Side-chain swaps in an antibody against a semialdehyde dehydrogenase domain

The binder covered a helix, neighbouring strands and several loops of a semialdehyde dehydrogenase NAD-binding domain-containing protein from Bacillota. This surface mixed basic, acidic and hydrophobic side chains.

Target sequence: MSKTLNIAVVGATGRVGSTFIEVLQERKFPINNIYFFASAKSAGKKIEFAGKEYEVEELTENSFDRDLDLALFFSRRFHK

Starting antibody Fv: VH: EVQLQESGAELMKPGASVKISCKATGYTSAVNIFEWIKQRPGHSLEWIGEIDPDEGDTYYNEKVKGKVTFTADASSNTAYMQLSSLTSEDSAVYYCARLGINGRYWGQGTTLTVSS VL: DIELTQSPATLSVTPGDSVSLSCRASQSVDKFLHWYQQKSHESPRLLIKYASTLVSGIPSRFSGSGSGTDFTLSINSVETEDFGVYFCQQSNGDPITFGGGTKLDIK

Co-folded model of the target and the binder:
């Protein structure tokens, strides 16, 4: 069964989130659609994933009003 | 492809301060984290810390607290590292680096010499 | 800080030889161990990420293995452009740290 998933990645531009994105790409995780969310400061910028460019969206109250199977939330970095 | 251009070599006296720059050009990514790495002659690489110019967040190796300050200009995609109260232990090549899809992109290094 | 110990410090070989370089961590770094090459007067170049994943554009004669505390970088049939210093780097602990390096010299 090769089900593909609609995934949202929140905190996509931080160290932890970007590491997770790299791992998804390396493992060829079965993705149908992928969405990247961050703050307004990073919104509008691009992330390349699996050979395609994706625009980073600002996280809002309506961000999950779309067909999603999974949403992953990452802190930007660990505190010392 | 991303290119990182660091500012030129510096010859400084003990007690002074210096500011090293790192400008990124070429491919731009929303993942825009600049790292700074120190390499003294005959020594390994030492991670100094990182800055995200877009979010303004900084993170320092505990060993360099009080020595180093990071700033950045998001509009010019340039990161800065200021070293204060220079001593001979600060003489090193300083690399900036930036995370990318295929690992780190490295600047050419800035040689800092602190001499009386 | 997680200490990375590389051995040997220097390895002298003839082009065509196969070599293995060791990196040992003071505590587990899982698979978050990466290998760099640094040639004289150059910045480091990433070869292997996450212990065993070959970076795009790096020759297939390079390979990495290990997990936890013991890691190996292997070069099958060393070429003249491979001489330089090799560093391991961990990203499991904070701060990230580098090993002391292994110098690969021509015999």
């Amino acid at each position: 069964m090769s089900k593909t998933l609609n995934i949202a990645v929140v905190g996509a531009t931080g160290r932890v989130g970007s590491t997770f994105i790299e791992v998804l790409q390396e493992r060829k995780f079965p993705i149908n659609n992928i969405y990247f969310f961050a703050s307004a400061k990073s919104a509008g910028k691009k992330i390349e994933f699996a050979g395609k460019e994706y625009e980073v969206e600002e996280l809002t109250e309506n961000s999950f009003d779309r067909d999603l199977d999974l949403a992953l939330f990452f802190s930007r970095r660990f505190h010392k | 492809e991303v290119q990182l251009q660091e500012s030129g070599a510096e010859l400084m006296k003990p007690g002074a301060s210096v500011k090293i720059s790192c400008k990124a050009t070429g491919y731009t990514s929303a993942v825009n984290i600049f790292e700074w790495i120190k390499q003294r002659p005959g020594h390994s690489l030492e991670w100094i810390g990182e800055i995200d110019p877009d979010e303004g967040d900084t993170y320092y190796n505990e060993k360099v607290k009080g020595k180093v300050t990071f700033t950045a200009d998001a509009s010019s995609n340039t990161a800065y590292m200021q070293l204060s109260s220079l001593t001979s232990e600060d003489s090193a090549v300083y690399y900036c680096a930036r995370l990318g899809i295929n690992g780190r992109y490295w600047g050419q290094g800035t040689t800092l010499t602190v001499s009386s | 800080d997680i200490e990375l110990t590389q051995s040997p410090a220097t390895l002298s070989v003839t082009p065509g030889d196969s070599v293995s370089l060791s990196c040992r961590a003071s505590q587990s770094v899982d698979k978050f161990l990466h290998w760099y090459q640094q040639k004289s007067h150059e910045s480091p170049r990433l070869l292997i990420k996450y212990a065993s994943t070959l970076v795009s554009g790096i020759p297939s004669r390079f390979s990495g293995s290990g997990s936890g505390t013991d890691f190996t970088l292997s070069i099958n049939s060393v070429e003249t452009e491979d001489f330089g210093v090799y560093f391991c780097q961990q990203s499991n602990g904070d701060p990230i740290t580098f090993g002391g390096g292994t110098k690969l010299d021509i015999k």

Every structure and every effect on binding described here was computed, not measured. Binder residues are marked HC (heavy chain) or LC (light chain), unmarked residues belong to the target, and numbering is sequential along each chain. Each trial was built on the current lead, initially the starting design.

Carrying HC A30S and LC K49R, the binder in the first trial was predicted to interact far more weakly than the current lead. HC Ala30 in CDR-H1 had rested against Lys45 and Ile47, its backbone hydrogen bonded to Lys46, while framework LC Lys49 paired with Glu22 and Glu26. Serine adds polarity and arginine bulk, but the variant could not be placed reliably, so neither could be singled out.

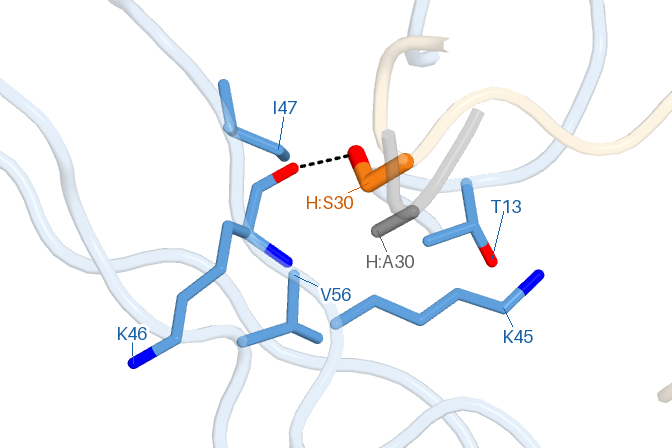
HC A30S near target Lys45, Lys46 and Ile47, with the old side chain gray, the new one orange and target residues blue. In every panel, a dashed line is a polar contact in that particular model; the discussion ignores those that don't recur across predictions.

Benchmarked against the current lead, HC Y27P, HC E55N and LC K49R together ranked far lower for predicted binding. HC Tyr27 in CDR-H1 had only grazed the target, whereas HC Glu55 in CDR-H2 hydrogen bonded to Ser39 and Ser42 and lay against Arg76. The pose became uncertain, though shorter, neutral asparagine may have suited that basic site poorly.

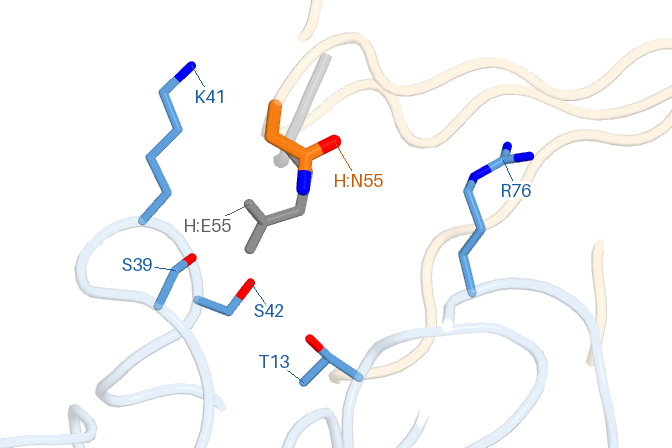
HC E55N near target Ser39, Ser42 and Arg76.

With HC Y59L and LC T53H, predicted binding went down. HC Tyr59 in CDR-H2 had leaned on Arg77, and LC Thr53 in CDR-L2 had brushed Glu26. No dependable pose showed whether removing one ring or adding the other was responsible.

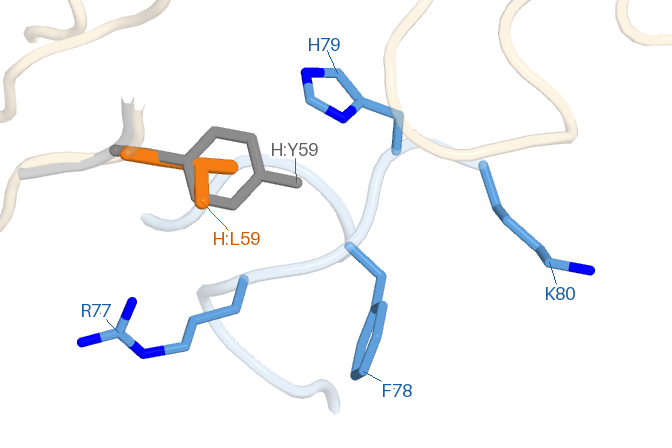
HC Y59L near target Arg77 and His79.

With HC Y27F, E50T and D52L in place, the modelled binder bound far worse. In CDR-H2, HC Glu50 had formed salt bridges with Arg15 and Arg77, and HC Asp52 with Arg76. Although the new arrangement was unresolved, removing two acids facing arginines seemed a likelier cause than losing the peripheral tyrosine's hydroxyl.

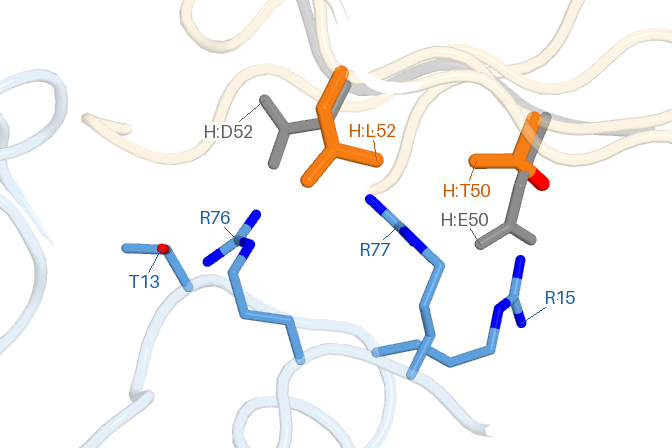
HC E50T and D52L, overlaid on the earlier pose, near target Arg15, Arg76 and Arg77.

The model estimated that HC E50Q with LC Y50Q greatly diminished binding. Glutamine kept the shape of HC Glu50 without its charge, and replaced the CDR-L2 tyrosine that had both pressed against and hydrogen bonded to Glu22. No clear binding mode emerged, and either loss could have mattered.

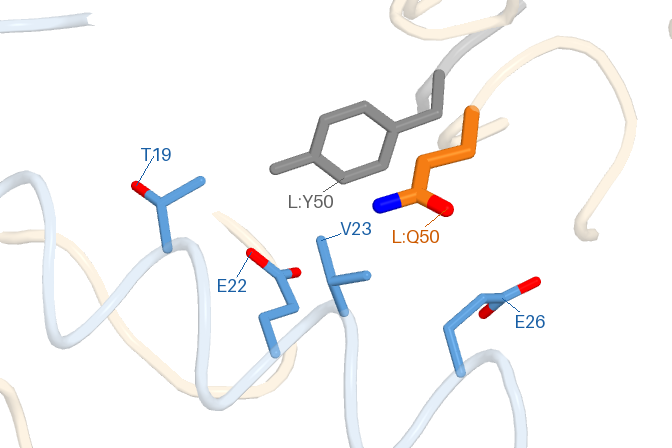
LC Y50Q near target Glu22 and Glu26.

As a result of HC E55D, HC L99F and LC N92S, predicted affinity decreased. HC Leu99 in CDR-H3 had lain against Arg15, while LC Asn92 in CDR-L3 had no stable contact. The placement was unreliable, but a shorter acid might have missed the target serines, or phenylalanine might have crowded Arg15.

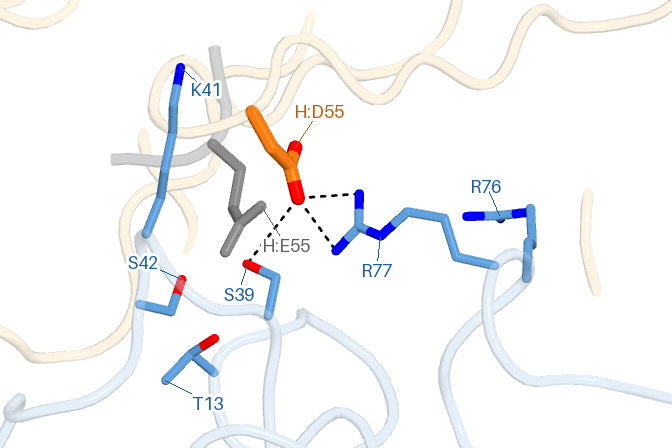
HC E55D near target Ser39, Ser42 and Arg76.

Carrying HC I101D and LC Y50S, the binder formed a far weaker predicted interaction and had no well-defined pose. HC Ile101 in CDR-H3 had sat at the edge of Glu22, Gln25 and Glu48, where aspartate would risk repulsion. Serine also removed the LC ring that had met Glu22.

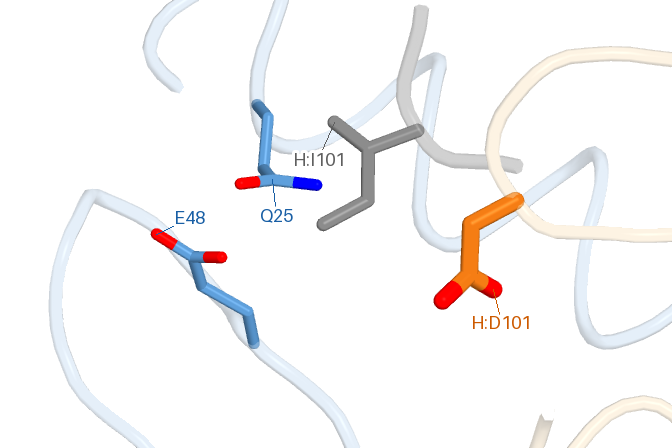
HC I101D near target Gln25 and Glu48.

The variant with HC P53L and LC N92S ranked about level with the current lead for predicted binding. Neither position, in CDR-H2 and CDR-L3 respectively, held a steady contact before or after. HC Val31 gained packing with Thr13 and HC Glu55 with Lys41, to no evident benefit. None of the swaps so far was kept.

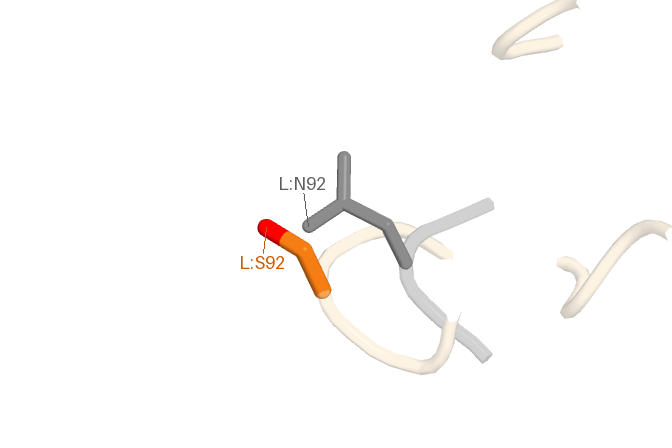
LC N92S, with no target residue close enough to draw.

With HC I33V and P53I, predicted binding went up, and this variant became the current lead. Valine in CDR-H1 preserved isoleucine's packing on Gly14 and Arg15, while HC Ile53 stayed out of steady contact. Nearby, HC Asn32 gained a backbone hydrogen bond with Thr13, and HC Asp54 gained packing and a backbone hydrogen bond with Lys41, although HC Glu55 lost its bond to Ser42. The swaps may have acted indirectly, letting both loops settle closer.

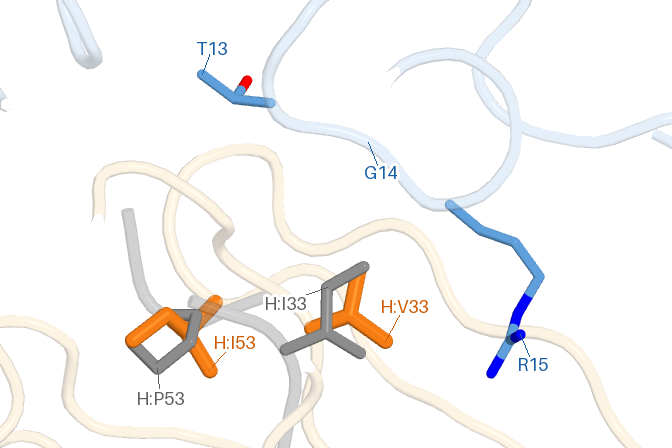
HC I33V and P53I near target Thr13, Gly14 and Arg15.

With HC N32D and D57S, the modelled binder bound about as well as the current lead, which was retained. Aspartate in CDR-H1 kept asparagine's bonds to Thr13 and Ser42 and added salt bridges with Lys45 and Arg76, while serine in CDR-H2 gave up a marginal contact with Arg76. However, HC Asp54 lost its Lys45 bridge and HC Glu55 its Ser39 bond, suggesting that partners were mostly exchanged.

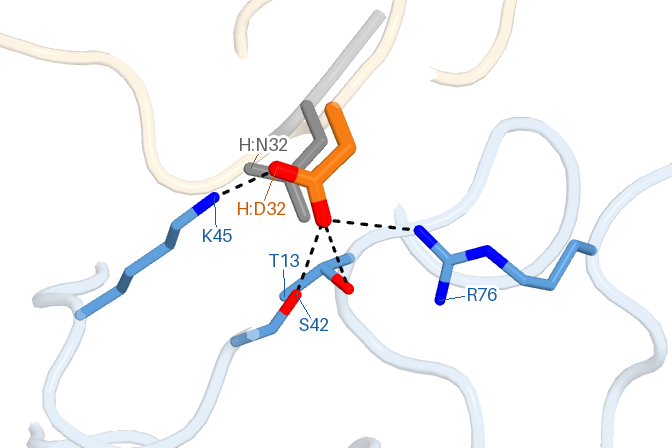
HC N32D near target Thr13, Ser42, Lys45 and Arg76.

The model estimated that HC D52N, HC I101L and LC D94V sharply diminished binding. HC Asn52 traded the Arg76 salt bridge for a hydrogen bond to the Thr13 backbone. HC Ile101 had by now nestled against Ser18, Ile21, Glu22 and Ile47, and leucine held only the first two. LC Val94 in CDR-L3 lost aspartate's bridge to Arg77. The recently gained backbone bonds with Thr13 and Lys41 also vanished, so the damage was probably spread out.

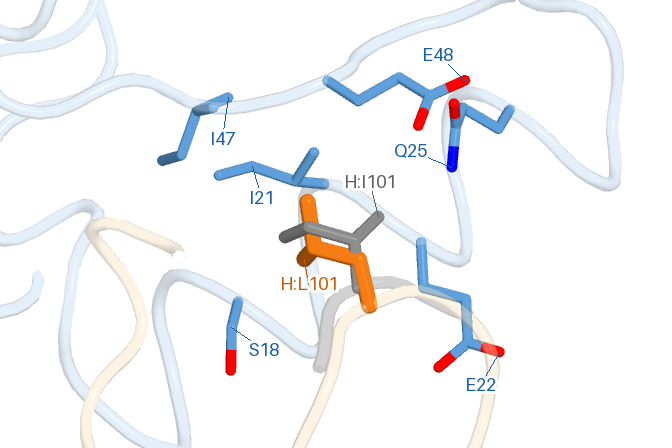
HC I101L near target Ser18, Ile21, Glu22 and Ile47.

After HC N102T, HC R104N and LC D94S, predicted affinity fell steeply. In CDR-H3, HC Asn102 had hydrogen bonded to Gln25, and HC Arg104 had sat close to the like-charged Arg15. Any relief of that repulsion did not rescue a variant that also lacked the LC acid facing Arg77, and its position on the target was uncertain.

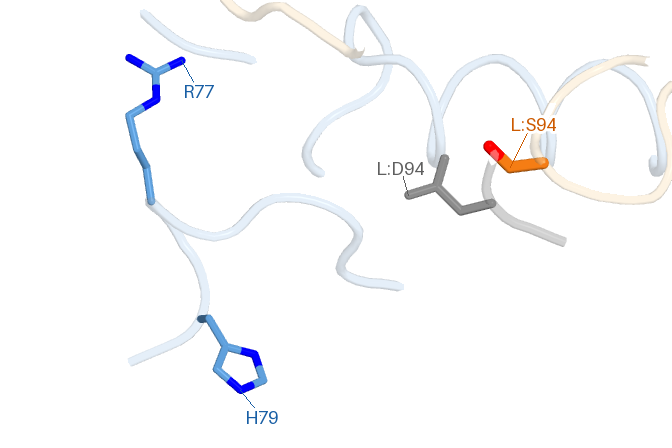
LC D94S near target Arg77 and His79.

Carrying HC N102V and LC T53I, the binder was predicted to interact far more weakly. Valine lost the hydrogen bond to Gln25, and isoleucine merely touched Glu26, to which LC Thr53 had been hydrogen bonded in the current lead. LC Tyr50 also lost its packing on Glu26. This polar stretch of helix apparently preferred hydrogen-bonding partners to hydrocarbon.

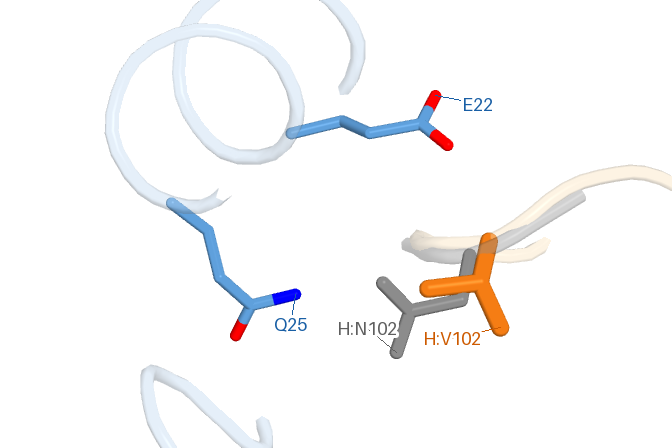
HC N102V near target Glu22 and Gln25.

Against the current lead, HC V33K, E35S and I101D ranked far lower for predicted binding. No trustworthy pose was found, but each swap had a plausible cost. Lysine brought positive charge toward Arg15, serine removed the CDR-H1 salt bridge to it, and aspartate replaced a side chain lying against hydrophobic Ile21 and Ile47.

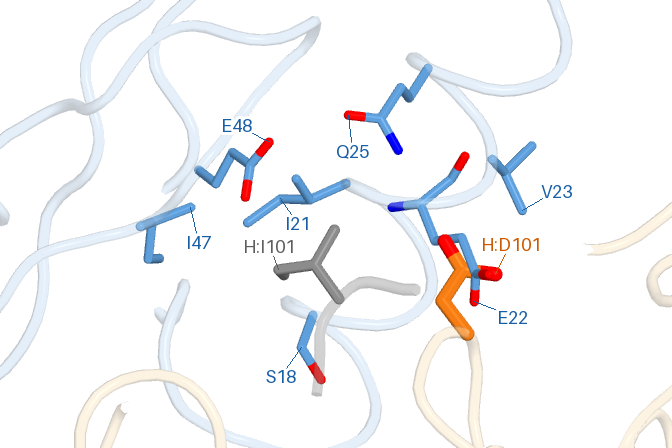
HC I101D, overlaid on the earlier pose, near target Ile21, Glu22 and Ile47.

With HC Y59S and LC T53N, predicted binding stayed roughly put, and the lead was unchanged. LC Asn53 preserved the hydrogen bond to Glu26. HC Ser59 gave up tyrosine's packing on Arg77 and His79, and both HC Glu50 and LC Asp94 lost their bridges to Arg77, suggesting that these contacts were dispensable.

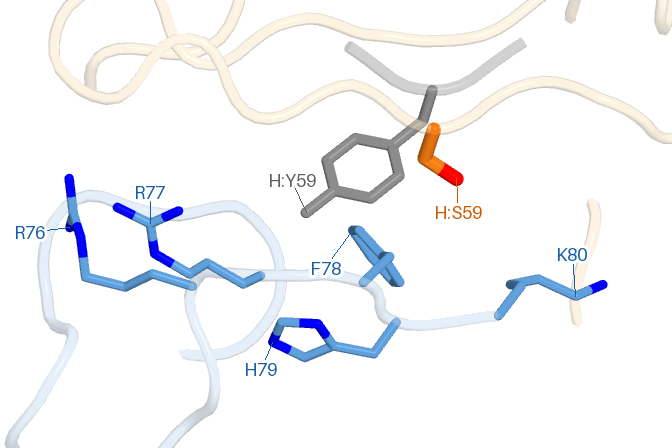
HC Y59S near target Arg77 and His79.

With HC D52E, HC G103K and LC D94L in place, the modelled binder bound better and became the current lead. HC Glu52 left Arg76 and lay loosely by Gly14 and Arg15, HC Lys103 in CDR-H3 only skimmed Glu22, as glycine had, and LC Leu94 exchanged the Arg77 bridge for a faint contact with Arg15. Elsewhere, HC Asp57 took over Arg77 from HC Glu50 and Tyr59, HC Val31 replaced HC Ala30 against Ile47, and HC Ile101 reached Glu48. The swapped residues' own contacts did not explain the gain, which may have come from this rearrangement.

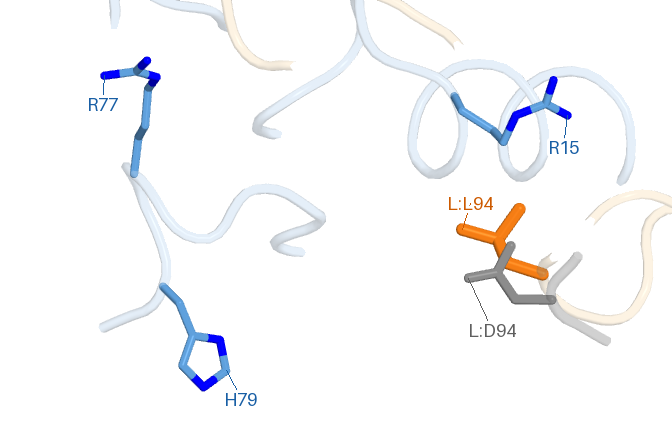
LC D94L near target Arg15 and Arg77.

The model estimated that HC N32T with I101V diminished binding. Threonine kept the backbone bond to Thr13 but lost the bond to Ser42. Valine, one carbon smaller than isoleucine, held Ile21 and Ile47 but lost Ser18 and Glu48, and HC Val31 slipped off Ile47. Both replacements seemed to lack reach.

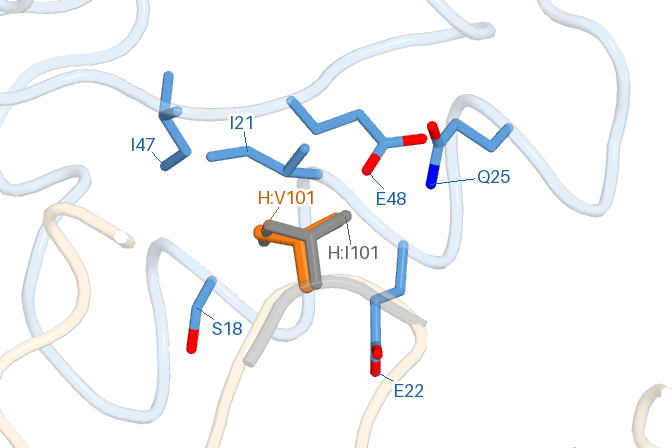
HC I101V near target Ser18, Ile21, Ile47 and Glu48.

As a result of HC G100H and LC D30K, predicted affinity decreased. Histidine in CDR-H3 made only glancing contact with Glu22 and Glu48, and lysine in CDR-L1 lost aspartate's slight contact with Arg27. The contacts explained little, though lost glycine flexibility or repulsion from Arg27 could have contributed.

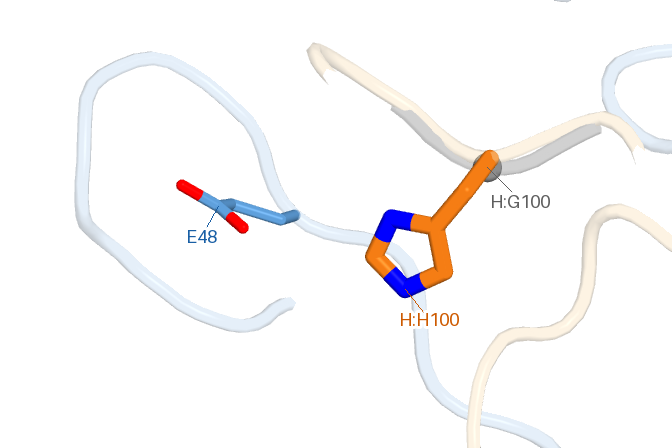
HC G100H near target Glu48.

The best design overall carried HC I33V, D52E, P53I and G103K with LC D94L. Its predicted binding was far better than that of the start, with moderate confidence in the modelled interface.

Final sequence: VH: EVQLQESGAELMKPGASVKISCKATGYTSAVNVFEWIKQRPGHSLEWIGEIEIDEGDTYYNEKVKGKVTFTADASSNTAYMQLSSLTSEDSAVYYCARLGINKRYWGQGTTLTVSS VL: DIELTQSPATLSVTPGDSVSLSCRASQSVDKFLHWYQQKSHESPRLLIKYASTLVSGIPSRFSGSGSGTDFTLSINSVETEDFGVYFCQQSNGLPITFGGGTKLDIK

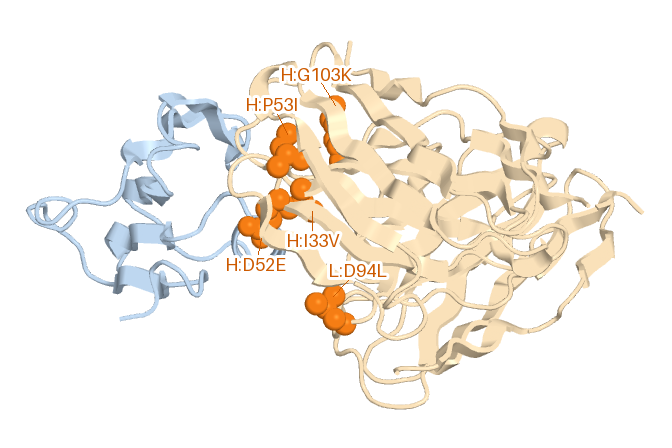
The final complex, with the target pale blue, the binder pale orange and side chains that differ from the start as orange spheres.

Since swaps always came in groups, preferences at single positions remained inferences. The predictions favored acids toward the target's basic and serine-bearing loops: HC Glu35 and Glu50 at Arg15, and HC Asp54 and Glu55 around Ser39, Lys41, Ser42 and Lys45, with an acid also kept at HC position 52. They favored compact hydrophobic residues at HC positions 30, 31 and 33, leucine at HC 99 against Arg15, and isoleucine at HC 101 against Ile21 and Ile47. Hydrogen bonding came from HC Asn32 at Thr13 and Ser42, and from HC Asn102, LC Tyr50 and a small polar residue at LC 53 along Glu22, Gln25 and Glu26, with LC Lys49 supplying the opposite charge. Contacts with Arg77 were more negotiable. The predictions argued against neutralizing the acids at Arg15, shrinking or charging HC Ile101, and replacing the helix's polar partners with hydrocarbon.